Nanobody substitutions against a Rhodobacterales Tat pathway signal sequence domain protein

The target was a Tat pathway signal sequence domain protein from Rhodobacterales.

Target sequence, possibly a single domain: MLLGQEGAAQAAPSISVEMNQIQQHEGACQLTFMLRNTLESDIATLVFETVLLTKDGAVNRLTLFDMRDVPSGTPRVRQFNVPALACVDLGQVLINGVAECSGNALDAQTCIQALQFPSRIDVEILG

Starting nanobody, numbered sequentially along the chain: QVQLQESGGGLVQAGGSLRLSCAASGRIDGLLMMGWYRQAPGKERELVATIFVIGYLYYADSVRGRFTIARDNAKNTVYLQMNSLNPEDTAVYYCNAVDANYTRLTLRIYWGQGTQVTVSS

The predicted pose of the binder on its target:
């Protein structure tokens, strides 16, 4: 079996929205996302309709996470301070909908279909 | 405002099954989830199961593998199939719904009146 040739195949282009870190601040839980765009086109606007869930799966709150622009090939770090939330209470981040996902040369359907939501921490993104 | 109507409770022997249903009616801005809580005498109300409109499910550890939640896609109705019931499942079961409005960033939380489930040994 020739593994080197198959292993060199290019990964499909995607928009990775990674749950990277949460950090307790006084009066707020800070959520840090790492975004990587391997499409050939820039994302001009990316906005999520989000629900924060407790560890027991209960709805804590609604929020909009405006990720702003995500250029092709340039990673972006986006941080959000969620007031009146203890990080220990945060269980999951639910992407309930995508309010905007587009760019000058990037239609909404292609943009949304390319989204991936990995997590490097115990808080998962459901989406 | 939203109203929740539960049905399907009753008396059943241990090892038996019941199916609860809950229908939501009234003005719904953006239904986020429906689910079931329960409260036994002298205990706090606990979450049993939820189903999110986008398809995600949650079950309490005490019911996982025995209870199944499902939603009728054509209706705002949720069902809880409860199998292998034991006396510790005896409680009032409350339907719960959360309605979301992203324009106003508001949540509205609704509760049914409850339906009694009694599991005899």
């Amino acid at each position: 079996m020739l593994l080197g040739q198959e292993g060199a195949a290019q990964a499909a282009p995607s928009i990775s929205v990674e749950m990277n870190q949460i950090q307790q601040h006084e009066g707020a839980c800070q959520l840090t996302f790492m975004l990587r765009n391997t499409l050939e086109s820039d994302i001009a606007t990316l906005v999520f309709e989000t629900v924060l869930l407790t560890k027991d799966g209960a709805v804590n709150r609604l929020t909009l996470f405006d990720m702003r622009d995500v250029p092709s090939g340039t990673p972006r770090v986006r941080q959000f301070n969620v007031p009146a939330l203890a990080c220990v209470d945060l269980g999951q981040v639910l992407i309930n909908g995508v309010a905007e996902c587009s760019g000058n040369a990037l239609d909404a359907q292609t943009c949304i279909q390319a989204l991936q939501f990995p997590s490097r921490i115990d808080v998962e993104i459901l989406g | 405002q939203v109203q929740l109507q539960e049905s399907g409770g009753g008396l059943v022997q241990a090892g038996g099954s019941l199916r609860l249903s809950c229908a939501a009616s009234g003005r719904i801005d953006g239904l986020l989830m429906m689910g079931w809580y329960r409260q036994a005498p002298g205990k706090e109300r606990e979450l049993v199961a939820t189903i999110f409109v986008i398809g995600y499910l949650y079950y309490a550890d005490s019911v996982r593998g025995r209870f199944t939640i499902a939603r009728d896609n054509a209706k705002n109705t949720v069902y809880l199939q409860m199998n292998s019931l034991n006396p510790e499942d005896t409680a009032v079961y409350y339907c719960n719904a959360v309605d979301a409005n992203y324009t106003r960033l508001t949540l509205r939380i609704y509760w049914g009146q409850g339906t009694q489930v009694t599991v005899s040994s």

All structures and outcomes here are computed predictions, and none was tested experimentally.

The first variant carried Ile54→Tyr in the binder's CDR2, where isoleucine had rested against target Leu94 and Asn96. What happened to predicted binding was that it fell sharply. The variant could not be placed reliably on the target, so there were no new contacts to inspect. A long aromatic side chain may have fitted poorly where a compact, branched one had sat.

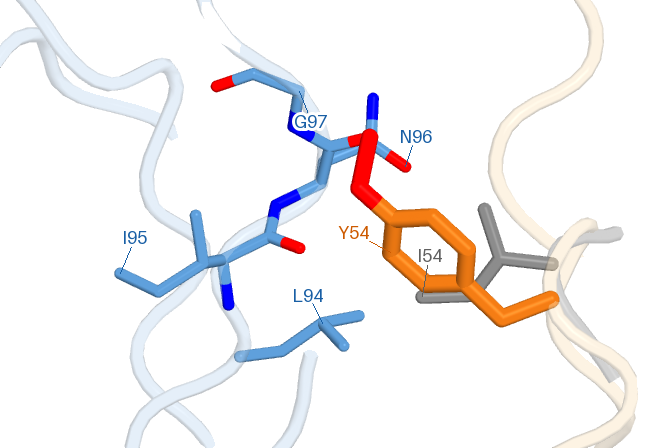
Binder Ile54→Tyr beside target Leu94, Ile95 and Asn96, with the old side chain gray, the new one orange and target residues blue. Each close-up shows one of several predicted models, with close polar atoms joined by dashes; the text counts only contacts that most of the models share.

Leu32→Phe in CDR1 was paired with Tyr102→Ala in CDR3. Leu32 had touched target Val51, Val59 and Asn96, while Tyr102 had lain across target Glu49, Thr50, Leu62 and Leu64 and hydrogen-bonded to the Thr50 backbone. Modeling suggested that the binder lost much of the starting design's affinity. No dependable complex emerged. Alanine could hardly cover the strand surface that the ring had covered, although either substitution might have contributed.

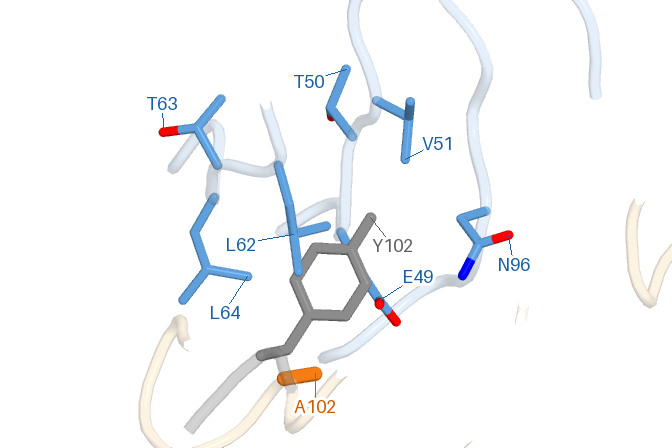
Binder Tyr102→Ala with target Glu49, Thr50, Leu62 and Leu64.

Ile54→Thr and Tyr102→Asn changed the binder residue on target Leu94 together with the ring over target Thr50 and Leu62. The pair's predicted affinity was greatly diminished versus the starting design. Its binding geometry was uncertain. Both replacements were smaller and more polar, so a loss of buried nonpolar surface was a plausible cause.

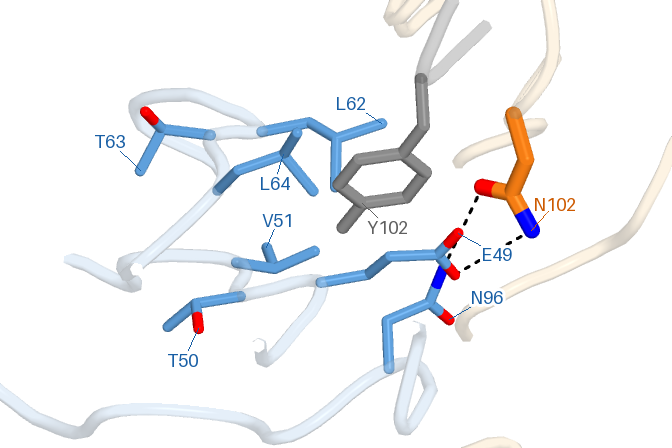
Binder Tyr102→Asn near target Glu49, Thr50, Leu62 and Leu64.

Another variant combined Tyr102→Asn with Leu32→Gly, replacing the same ring and the leucine that had met target Val51 and Val59. When binding was modeled, the result was a large loss relative to the starting design. No contacts could be assigned with confidence. Glycine removes a side chain and frees the backbone, which may have loosened CDR1, but its effect could not be separated from that of the asparagine.

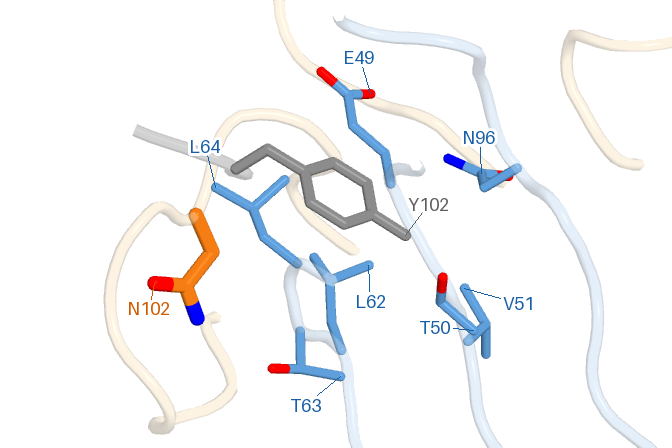
Binder Tyr102→Asn among target Thr50, Val51, Leu62 and Asn96.

Leu32→Pro was tried alone, at the binder position facing target Val51, Val59 and Asn96. Introducing it gave a steep decline in predicted binding. The nanobody had no well-defined placement. Proline has less reach than leucine and restricts the backbone, so it may have both withdrawn a nonpolar contact and distorted the loop.

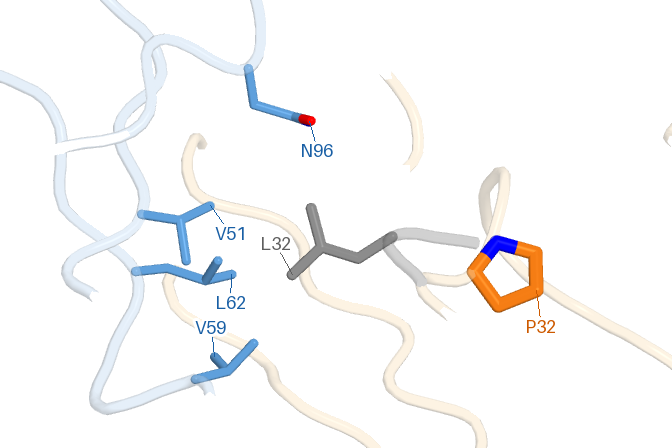
Binder Leu32→Pro, overlaid on the earlier design's pose, with target Val51, Val59, Leu62 and Asn96.

Ile54→Leu came with Tyr102→Asn, altering the binder side chains that had covered target Leu94 and Asn96 and the patch around target Thr50. Introducing the pair lowered computed binding far below that of the starting design. The interface was left unresolved. Altered branching at position 54, loss of the ring at 102, or both could have been responsible.

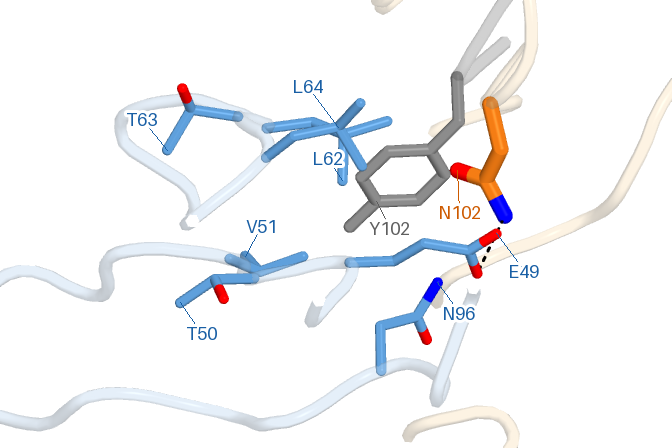
Binder Tyr102→Asn alongside target Glu49, Thr50, Thr63 and Leu64.

Leu32→Phe was then made by itself, enlarging the binder residue next to target Val51, Val59 and Asn96. What happened to predicted binding was that it went down, though less than when Tyr102→Ala had accompanied it. There was again no trustworthy bound structure. The ring may have been too bulky for this spot, and the comparison suggested that alanine at 102 had imposed a further cost.

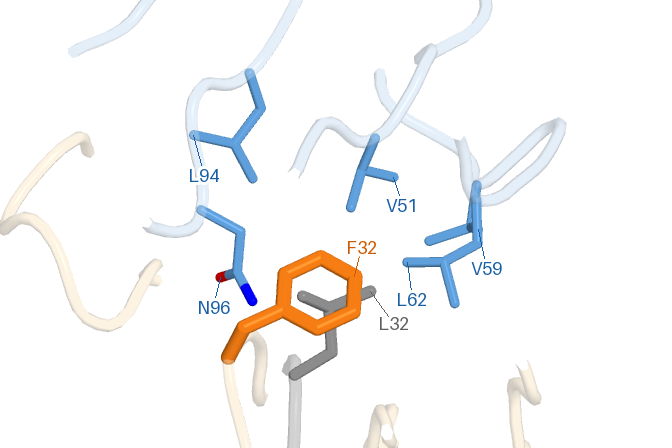
Binder Leu32→Phe with target Val51, Val59, Leu62, Leu94 and Asn96.

Tyr56→Gly and Tyr102→Leu replaced two binder rings, one in CDR2 against target Leu126 and the other across target Glu49, Thr50, Leu62 and Leu64. Modeling suggested that the binder lost a great deal of affinity. Its position on the target was unclear. Leucine kept position 102 hydrophobic but lacked a flat face, and glycine left nothing to meet Leu126, so either could have mattered.

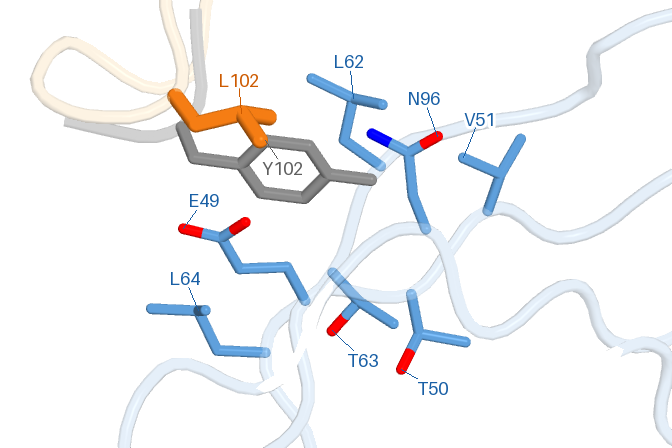
Binder Tyr102→Leu, superimposed on the earlier design's pose, with target Glu49, Thr50, Leu62 and Leu64.

Phe52→Trp was combined with Tyr102→Lys. Binder Phe52, in CDR2, had sat among target Leu53, Val59 and Leu94, and Tyr102 beside target Glu49 and Leu62. Predicted affinity stood far below that of the starting design. No convincing complex was obtained, and thus no evidence for a salt bridge between the lysine and Glu49. Tryptophan may have crowded its site, or the charge may have been poorly tolerated near the target's leucines.

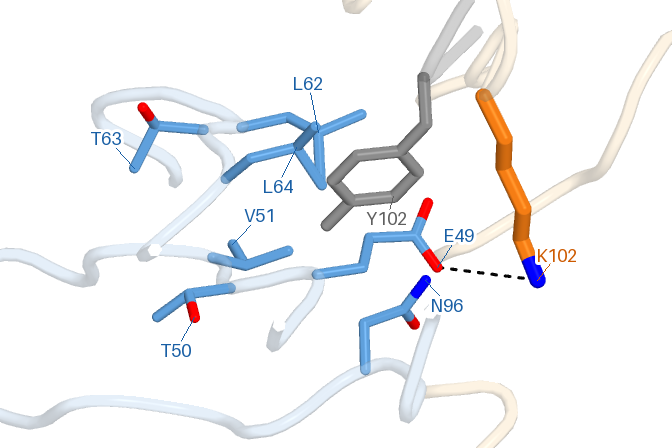
Binder Tyr102→Lys near target Glu49, Thr50, Leu62 and Leu64.

Tyr56→Asn changed only the binder ring that had leaned on target Leu126. Binding was modeled for this variant, and the result was a loss relative to the starting design. Its contacts remained undetermined, but a short polar amide was probably a poorer partner for leucine than an aromatic ring.

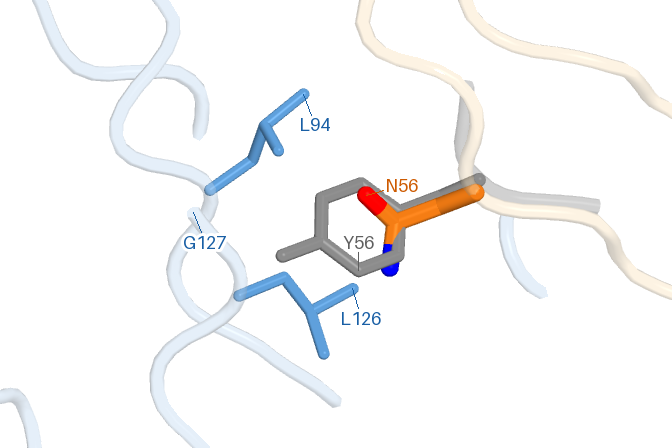
Binder Tyr56→Asn with target Leu94, Leu126 and Gly127.

Ile54→Leu was next tried on its own, at the binder's contact with target Leu94 and Asn96. Introducing it produced a large decline in predicted binding, and the starting design remained the best design so far. No reliable docking arrangement appeared. Because the two residues are isomers, the site seemed sensitive to shape as well as hydrophobicity. The loss with the earlier Ile54→Leu pair therefore could not be assigned to Tyr102→Asn.

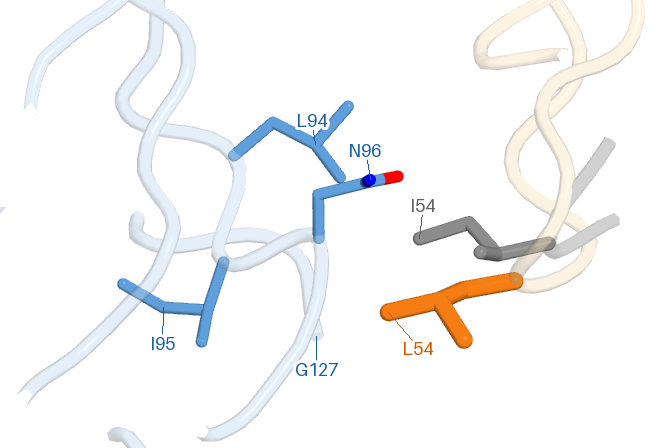
Binder Ile54→Leu beside target Leu94, Ile95 and Asn96.

Tyr102→Phe removed the hydroxyl from the binder residue that had spanned target Glu49, Thr50, Leu62 and Leu64 and bonded to the Thr50 backbone. Introducing it raised predicted binding, and the variant became the best design so far. Phe102 gave up the hydrogen bond and the Leu64 contact, kept the others, and reached target Val51 and Asn96. Binder Leu105 also picked up target Leu62. The hydrogen bond may not have repaid the cost of stripping water from the hydroxyl, whereas a plain ring could settle onto the nonpolar parts of these strands.

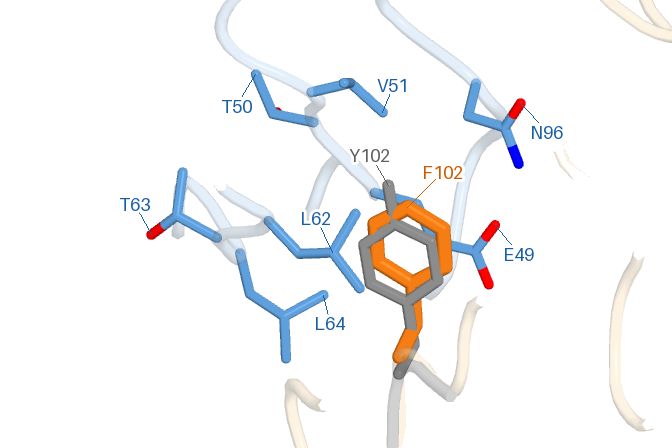
Binder Tyr102→Phe with target Glu49, Thr50, Val51, Leu62 and Asn96.

Tyr58→Phe in CDR2 and Leu107→Tyr in CDR3 were added to the Phe102 design. There, Tyr58 had touched target loop residues Asp56 and Gly57 and hydrogen-bonded to the Asp56 backbone, while Leu107 had met target Val59 and Leu62. What happened to predicted binding was that it went up, and both substitutions were carried forward. Phe58 lost Asp56 but contacted target Leu53, Gly57, Gln92 and Leu126, and Tyr107 kept the leucine's partners. Binder Leu32, Met33 and Phe52 ceased to press against target Val59. Removing the hydroxyl may have let ring 58 seek more nonpolar surroundings, and Tyr107 may have covered its site more fully, but neither effect was isolated.

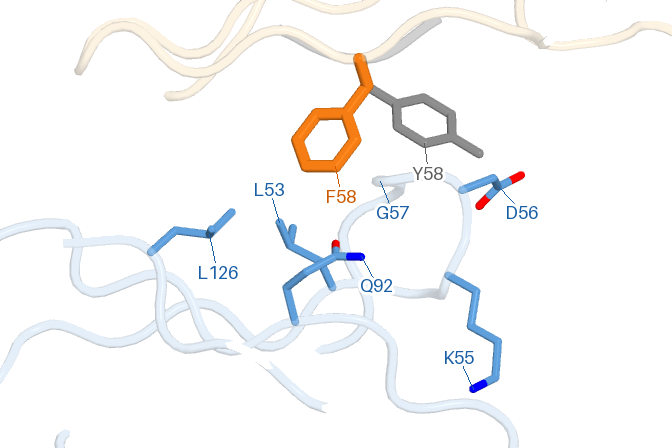
Binder Tyr58→Phe among target Leu53, Asp56, Gly57, Gln92 and Leu126.

Met33→Ala and Tyr56→Phe followed on that background. Binder Met33, in CDR1, had only grazed target Val59, whereas Tyr56 had lain against target Leu126 and Gly127 with a hydrogen bond to the Gly127 backbone. Modeling suggested that the binder gained affinity over the best design so far, and both were kept. Phe56 retained those neighbors without the hydrogen bond, Ala33 made no consistent contact, and binder Ala100 eased away from target Leu62. A less polar ring may have suited Leu126, but with no contacts gained, the explanation stayed uncertain and could not be tied to either substitution.

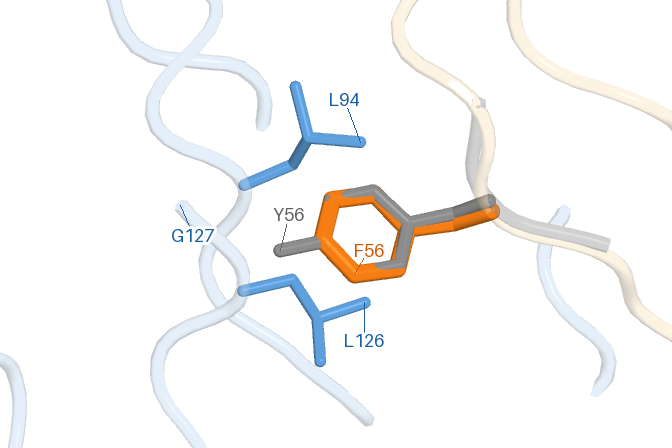
Binder Tyr56→Phe with target Leu94, Leu126 and Gly127.

Val98→Ile and Ala100→Gly were made in that design's CDR3, where the old residues had just brushed target Val59 and Leu62, respectively. Predicted affinity improved over the best design so far, and the pair was retained. Both new residues remained marginal contacts. Elsewhere, binder Leu32 shifted from target Val51 to Leu62, binder framework residue Leu47 from target Asp56 to Gly57, and binder Phe56 from target Gly127 to Leu53. The substituted residues' own contacts did not explain the gain, which may have come from a small adjustment in how the nanobody sat.

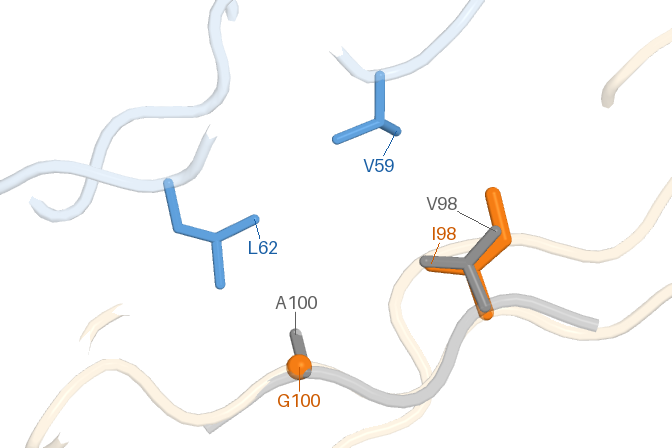
Binder Val98→Ile and Ala100→Gly with target Val59 and Leu62.

This variant was the best overall and was predicted to bind far better than the starting design, with a confidently modeled interface. It carried Met33→Ala, Tyr56→Phe, Tyr58→Phe, Val98→Ile, Ala100→Gly, Tyr102→Phe and Leu107→Tyr.

Final sequence: QVQLQESGGGLVQAGGSLRLSCAASGRIDGLLAMGWYRQAPGKERELVATIFVIGFLFYADSVRGRFTIARDNAKNTVYLQMNSLNPEDTAVYYCNAIDGNFTRLTYRIYWGQGTQVTVSS

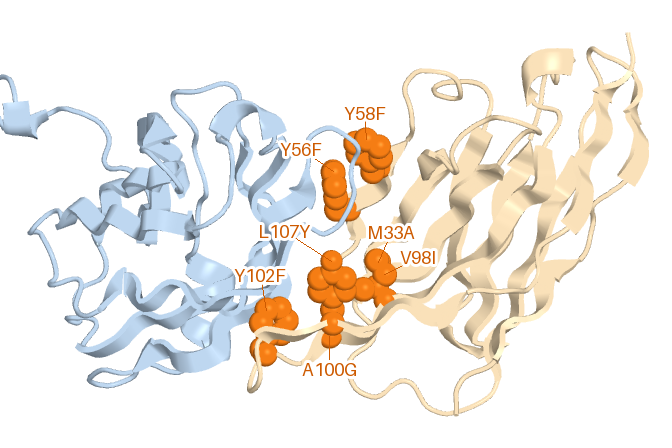
The whole final complex, with the target pale blue, the binder pale orange and side chains that differ from the start as orange spheres.

The predictions favored a largely hydrophobic, aromatic binder face fitted to the target's leucine-rich strands. The clearest preference was for phenylalanine at binder position 102, the only substitution to improve predicted binding when tried alone. In the final complex it covered target Glu49, Thr50, Leu62, Leu64 and Asn96. Binder Phe56 met target Leu53, Gln92 and Leu126, binder Phe58 was back against target Asp56 and Gly57, and binder Tyr107 lay on target Val59 and Leu62 with a hydrogen bond to the Val59 backbone. Those three rings were supported only as members of pairs, as were Ile98 and the small residues at 33 and 100.

The predictions also favored keeping binder Ile54 against target Leu94 and Asn96, and binder Leu32, which ended against target Leu62. Binder Phe52 on target Leu53 and Leu94, Leu105 on target Thr63 and Leu47 on target Gly57 completed the interface, though none was varied alone. The changes to avoid were leucine or tyrosine at 54, proline or phenylalanine at 32, asparagine at 56 and, less certainly, any nonaromatic residue at 102. Overall, the models favored well-fitted nonpolar side chains over preserving the tyrosine hydrogen bonds at binder positions 56, 58 and 102.